User: The target is an HTH LytTR-type domain-containing protein from the Terrabacteria group, possibly just one domain of it.

Target sequence: MQLKLFISPKEKERFVEIHSPSMDNDINHIIEAVQNTEKLTEINGRQEEDIYNLKIEDITTFRTFNKQVIAITKGEIYYIKYRLYELEQHLPTSFIRISKSEIVNRDAIIKLQLEPNGLIRIYLKNLDNDFTYSSRRYLKSIKERLSL

Starting minibinder, 80 residues: NREFEEEFDALLLDLHDDLEQLYEAGATAAQFRAAIRRHREIFENRIAPLGTPEEVAAARAKLQERIDRFFDADGDFDLQ

Modelled complex:
């Protein structure tokens, strides 16, 4: 596979072209890598009348609250205009959907506790030693994403 | 009060699991309300006597918040 690079201040936009006689696993891998460059790094969050630009890496969790989605970062709550299923598609792979009501940042997990019924209890930093539960729907994904 | 905390945590786990199973089964609003009522009754009759008034008040609020969190997810349905 040949690589051609055209890097110049003269270029007006960036794009990737793939020329191949067939679709194969190597081409699919490249397509996925290009798509992953479009993951969110920042997101707007609202507190009352104010809008803040939040760094995704600093967010502990996204969860539902009062029929809306909130982000919790450094102990502060911000309202997010996206639904959890929309966030799931655009968040980096460090964020794991654990239930219908919550997406957690794996980098914010303090510990995991396996419950007798097979669910997972998840402790997150900066939440006053509070915990949340996985749901059975997401257990397979959680175990795969956390290498459990 | 370790006994209170352990019993309340077990209640929360059981509630979460029951609500998730009802959701997967396509349960009616009446079935959800019945499950919530059962768990509230267990809390008030068996768990609340183990705690101080302050512990009980905080736990009751947490129980309600976890119920609300479940039904607020993605705005998929309204529990009446």
């Amino acid at each position: 596979m040949q690589l051609k690079l055209f890097i110049s201040p003269k270029e007006k936009e960036r794009f990737v072209e793939i020329h191949s006689p067939s679709m194969d696993n190597d081409i699919n891998h490249i397509i996925e890598a290009v798509q992953n460059t479009e993951k969110l790094t920042e997101i707007n969050g609202r507190q009352e009348e104010d809008i803040y630009n939040l760094k995704i890496e600093d967010i502990t969790t996204f969860r539902t609250f009062n029929k809306q989605v909130i982000a919790i970062t450094k102990g502060e709550i911000y309202y997010i205009k996206y639904r959890l299923y929309e966030l799931e598609q655009h968040l980096p792979t460090s964020f794991i959907r654990i239930s219908k009501s919550e997406i957690v940042n794996r980098d914010a997990i303090i510990k995991l506790q396996l419950e007798p019924n097979g669910l997972i209890r998840i402790y997150l930093k900066n939440l006053d030693n509070d915990f949340t539960y996985s749901s059975r729907r997401y257990l397979k994904s959680i175990k795969e994403r956390l290498s459990l | 009060n370790r006994e209170f905390e352990e019993e309340f945590d077990a209640l929360l786990l059981d509630l979460h699991d029951d609500l998730e199973q009802l959701y997967e089964a396509g349960a009616t609003a009446a079935q959800f309300r019945a499950a919530i009522r059962r768990h509230r009754e267990i809390f008030e009759n068996r768990i609340a006597p183990l705690g101080t008034p302050e512990e009980v008040a905080a736990a009751r609020a947490k129980l309600q918040e976890r119920i609300d969190r479940f039904f607020d997810a993605d705005g998929d349905f309204d529990l009446q």

Which site does the binder cover?

Reply: Its first helix lies along target L119 and Y133 to R137. Its third helix and the following loop reach target D130, R63 to K67, and K100 to E102. All structures and outcomes here are computed, and none of these binders has been made or tested. Each variant is compared with the reference, the best design so far.

User: What does D72W do in the binder's loop?

Reply: Predicted affinity is essentially unchanged, so the starting design remains the reference. Aspartate hydrogen-bonds to the backbone of target N66 and K67. Tryptophan loses those bonds but adds contact with target F65, possibly an even trade.

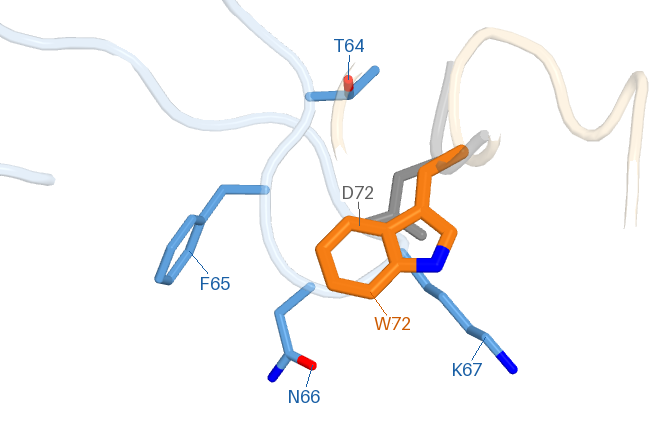
D72W beside target F65, N66 and K67, with the old side chain gray, the new one orange and target residues blue. Here and below, any dashes link polar atoms that lie close in one sampled model; the discussion ignores those that don't recur across predictions.

User: How about R69K, A73R and F77W together?

Reply: The variant scores below the reference and is dropped. Binder R69 forms a salt bridge with target E102, A73 rests against target K100 and S101, and F77 grazes that lysine. The variant cannot be placed reliably, and no single swap can be blamed.

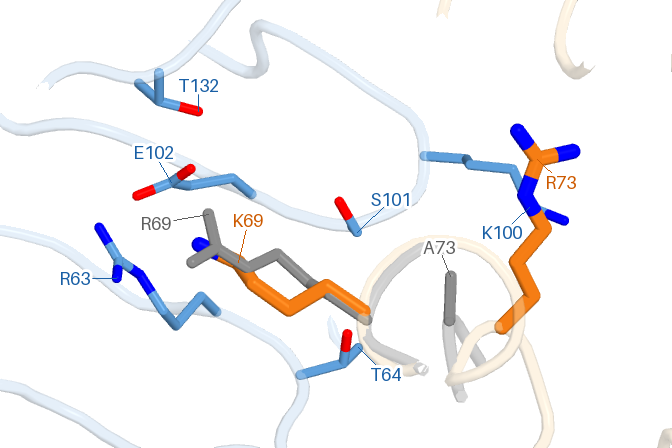
R69K and A73R overlaid on the earlier pose, near target R63, K100 and E102.

User: And D17E, Y23E, F70W and D72L?

Reply: The calculation disfavors them. In the reference, binder D17 pairs with target R136, Y23 and F70 lean on target K100, and D72 bonds to the target backbone. Altering so many contacts may be too disruptive, though the new arrangement is uncertain.

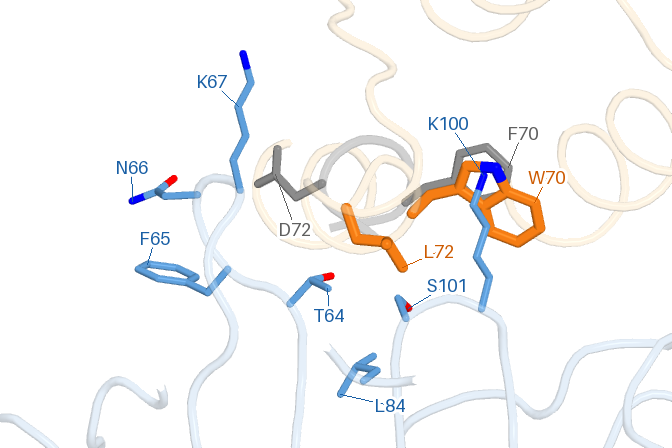
D72L and F70W near target N66, K67 and K100.

User: What about R69D alone?

Reply: It is expected to be a weaker binder, with no dependable placement. Although binder R69 sits near the like charge of target R63, it also bonds to target T64's backbone and pairs with target E102. Aspartate probably lacks the reach and may repel that glutamate.

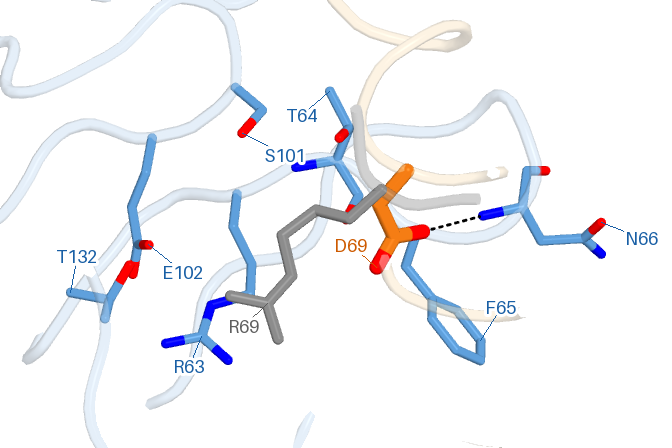
R69D among target R63, T64 and E102.

User: What happens with F71V in the loop?

Reply: Predicted affinity increases, making this the reference. Phenylalanine has no steady target contact, whereas valine rests against target K67 and forms a backbone-to-backbone hydrogen bond with it. The smaller, branched side chain may let the loop settle closer. Elsewhere, binder E65 gains contact with target F65, while binder K62 loses its salt bridge to target D130.

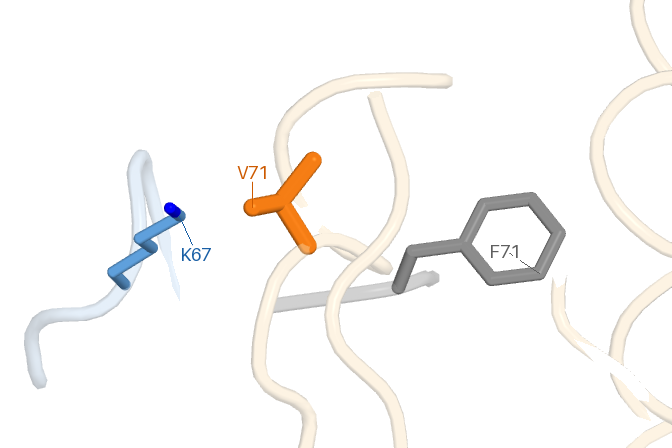
F71V beside target K67.

User: And A73P, in the same loop?

Reply: It scores above the reference and is kept. Alanine by now has no steady contact, but proline nestles against target T64, K67, Q68, V69 and R83. Binder D74 also gains a salt bridge to that arginine. Proline's ring may both fill space and hold the loop in a suitable shape.

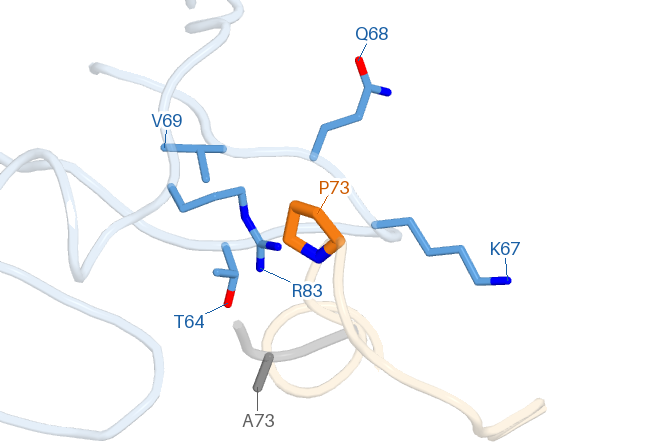
A73P near target K67, V69 and R83, with the old binder overlaid on the new pose.

User: What do D9I, L12P and Q21R do to the first helix?

Reply: Predicted affinity decreases sharply. Binder D9 supplies a salt bridge to target R121, while binder L12 and Q21 only brush the target. No reliable complex emerges. Proline may break the helix, but its effect is not isolated.

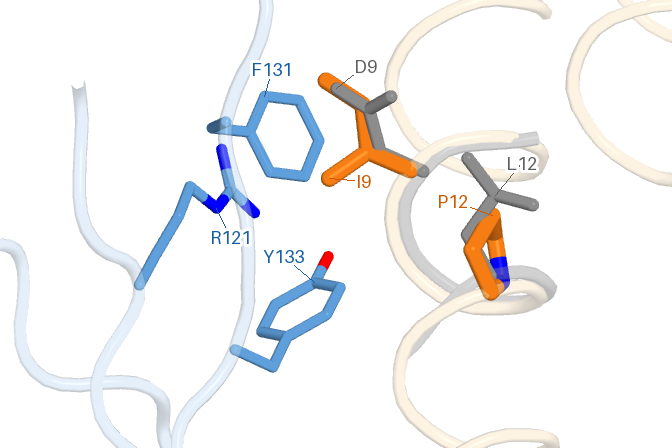
D9I and L12P near target R121, F131 and Y133.

User: How do L12M, Y23R, V71E and P73W fare?

Reply: They are strongly disfavored, and the binder's position becomes uncertain. The swaps replace both V71 and P73, which fit around target K67, and put a positive charge where Y23 meets target K100. Either change could contribute.

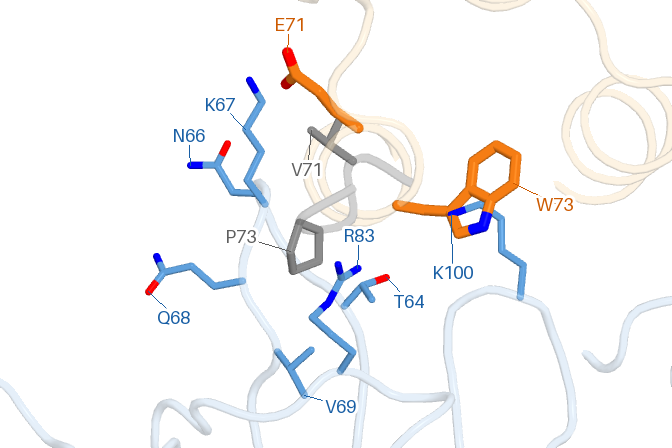
P73W and V71E overlaid on the earlier pose, near target N66, K67 and R83.

User: What about D9N, D14S, A29P and G75T?

Reply: This variant is expected to be a stronger binder, and all four swaps carry forward. Binder N9 gives up the salt bridge but touches target R121 and F131 and makes a backbone hydrogen bond to target Y133. The other three have no steady contact. Binder R69 and F70 gain hydrogen bonds to target S101 and K100, respectively, so the benefit may be partly indirect.

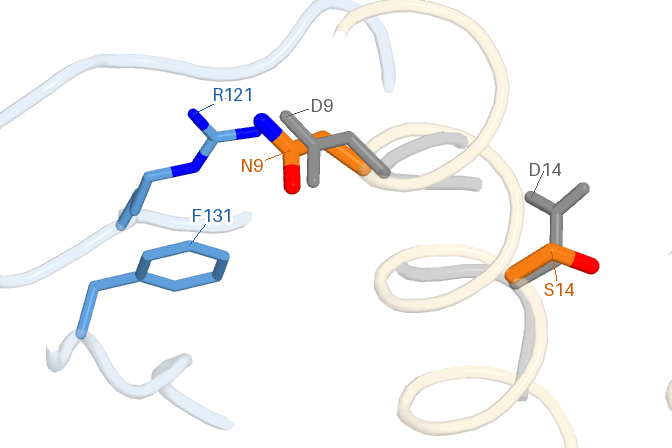
D9N and D14S with target R121 and F131.

User: And E20S, F32L and D68E?

Reply: The calculation favors this variant, which becomes the reference. The swapped residues explain little: S20 has less contact with target S135, L32 has no steady contact, and E68 meets target F65 and N66 as aspartate does. Nearby, binder Q21 now meets target R136, and binder E24 exchanges its salt bridge with target R137 for a bond to target K100's backbone. Perhaps the helix settles differently.

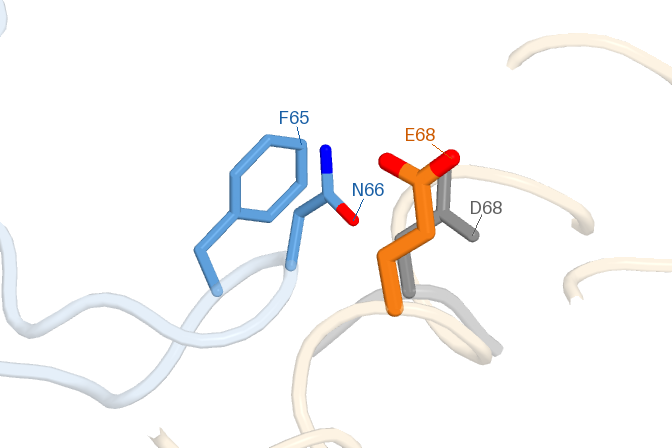
D68E beside target F65 and N66.

User: What follows from L13Y, S20R, K62Y and T75Q?

Reply: The variant scores far below the reference, without a trustworthy placement. Binder L13 fits among target E115, N117, L119 and Y133, where tyrosine may be too bulky. K62Y also removes a salt bridge to target D130, which the reference has regained. Binder S20 and T75 have only marginal contacts to lose.

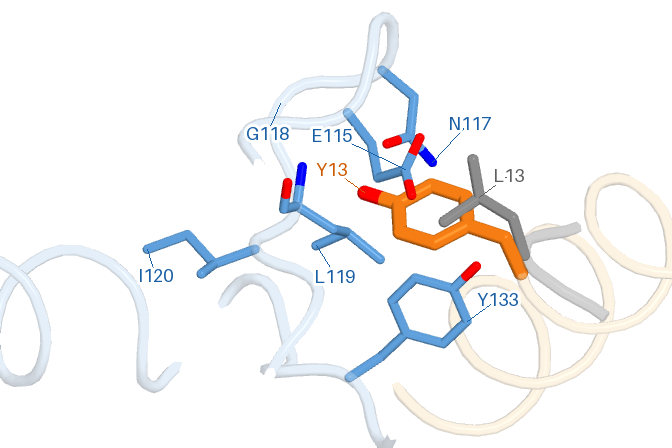
L13Y overlaid on the earlier pose, among target E115, N117, L119 and Y133.

User: How about H16F, L19M and T75G?

Reply: They score about level with the reference, which stays. Binder H16 hydrogen-bonds to the backbone of target Y133 and S134. Phenylalanine instead lies against those residues and target L119 and S135, perhaps making up for the lost bonds. The other two positions contribute little contact either way.

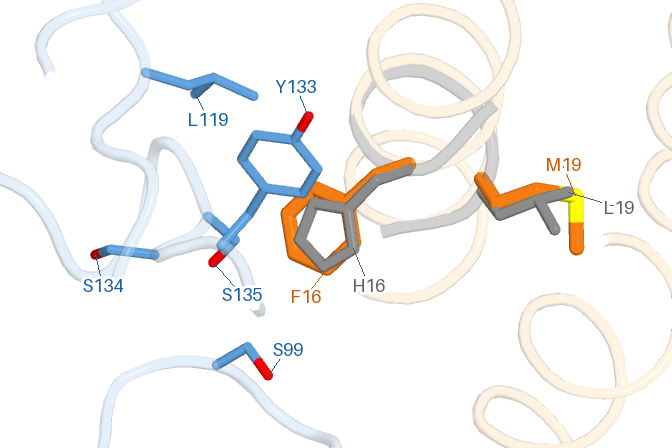
H16F and L19M near target L119, Y133 and S134.

User: What does L13E do alone?

Reply: It is expected to be a much weaker binder. The new complex is uncertain, but leucine's surroundings suggest a reason: glutamate would bring a charge against nonpolar target L119 and close to negative target E115.

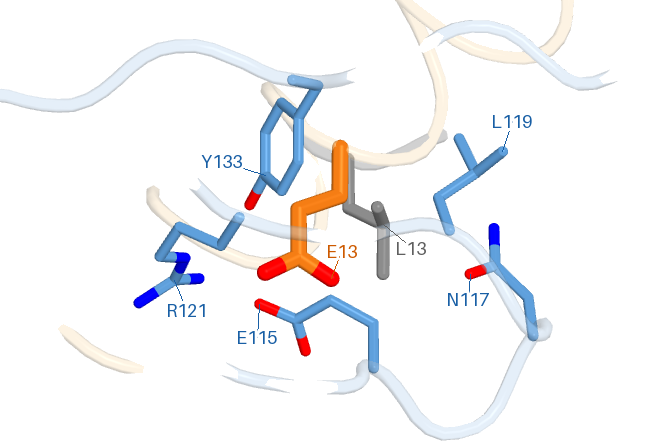
L13E overlaid on the earlier pose, near target E115, L119 and Y133.

User: And E24Y?

Reply: Predicted affinity decreases greatly. Binder E24 hydrogen-bonds with target K100, S135 and R137 and touches target Y138. Tyrosine retains only contact with the arginine. The ring apparently cannot replace this polar network, despite some new contacts elsewhere.

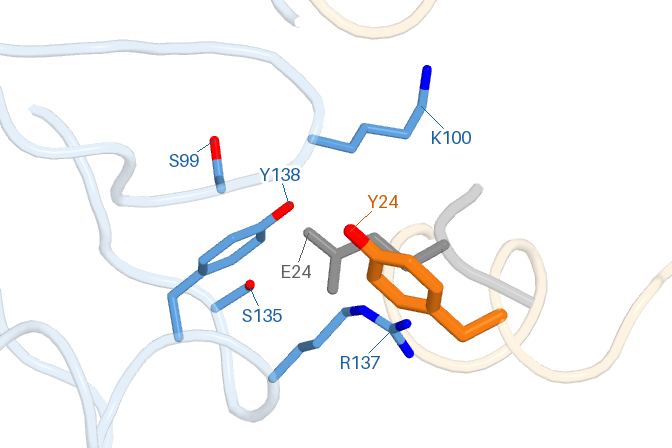
E24Y among target K100, S135, R137 and Y138.

User: What about H16E, E65V, R66F and E68V?

Reply: The calculation strongly disfavors the set and finds no convincing placement. Binder E65 and R66 form salt bridges with target R63 and D130, which nonpolar replacements cannot keep. H16's bonds to the target backbone and E68's contact with target F65 are also at risk, so the cause may be shared.

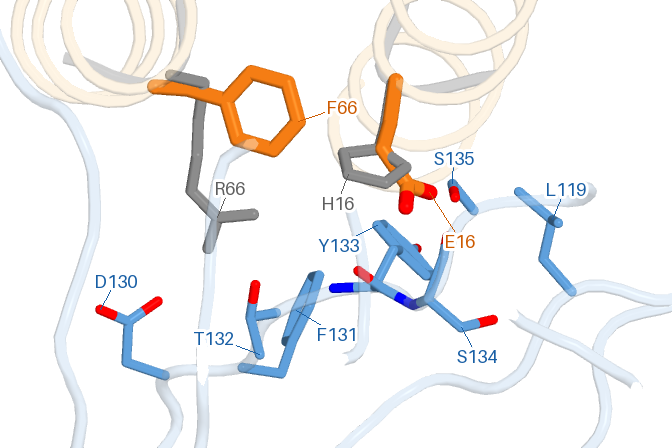
H16E and R66F overlaid on the earlier pose, near target D130, F131 and Y133.

User: How do D72E, T75Q and F77Y fare?

Reply: They score below the reference. Binder D72, by now paired with target R83, becomes a glutamate that pairs with target K100 instead. Q75 still only skims target K67, while Y77 gains a backbone hydrogen bond to it. Binder V71 loses its snug contact with target N66, suggesting a less suitable loop shape.

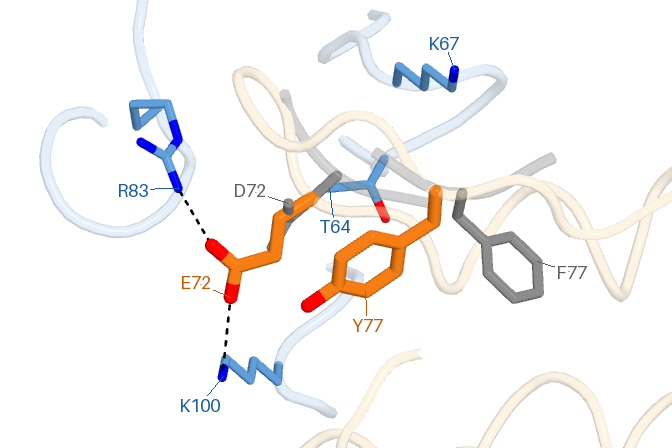
D72E and F77Y near target K67, R83 and K100.

User: Which design comes out best overall?

Reply: The one carrying D9N, D14S, E20S, A29P, F32L, D68E, F71V, A73P and G75T. It scores far above the start, and its interface is predicted with confidence.

Final sequence: NREFEEEFNALLLSLHDDLSQLYEAGATPAQLRAAIRRHREIFENRIAPLGTPEEVAAARAKLQERIERFVDPDTDFDLQ

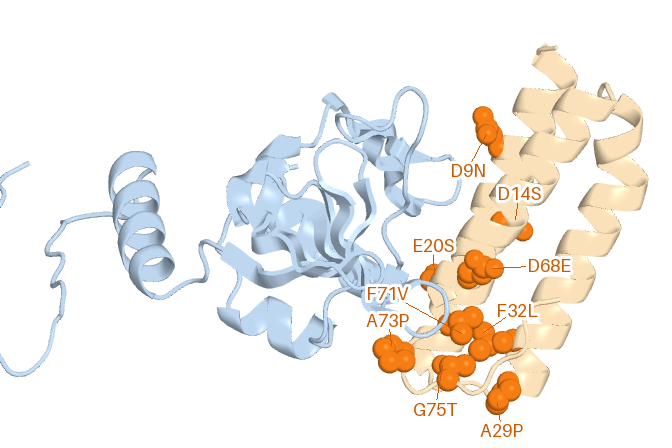
The final complex, with the target pale blue, the binder pale orange and side chains that differ from the start as orange spheres.

User: What does this target want from a binder?

Reply: On the binder's first helix, the predictions favor nonpolar L13 against target L119 and Y133, and a hydrogen-bonding glutamate at 24 near target K100 and S135. Binder D17 pairs with target R136, though it is never swapped alone, and position 16 appears to accept histidine or phenylalanine.

On the third helix, they favor arginine over aspartate at 69. The best design also keeps complementary charges, with binder K62 and R66 facing target D130 and binder E65 facing target R63. In the loop, they favor compact V71 and rigid P73 around target K67, with binder D72 and D74 beside target R83.

The clearest things to avoid, by these predictions, are negative charge at binder 13 or 69 and tyrosine at 24. Proline within the first helix and nonpolar replacements for the third helix's salt bridges also look unfavorable, though that evidence comes only from combined swaps.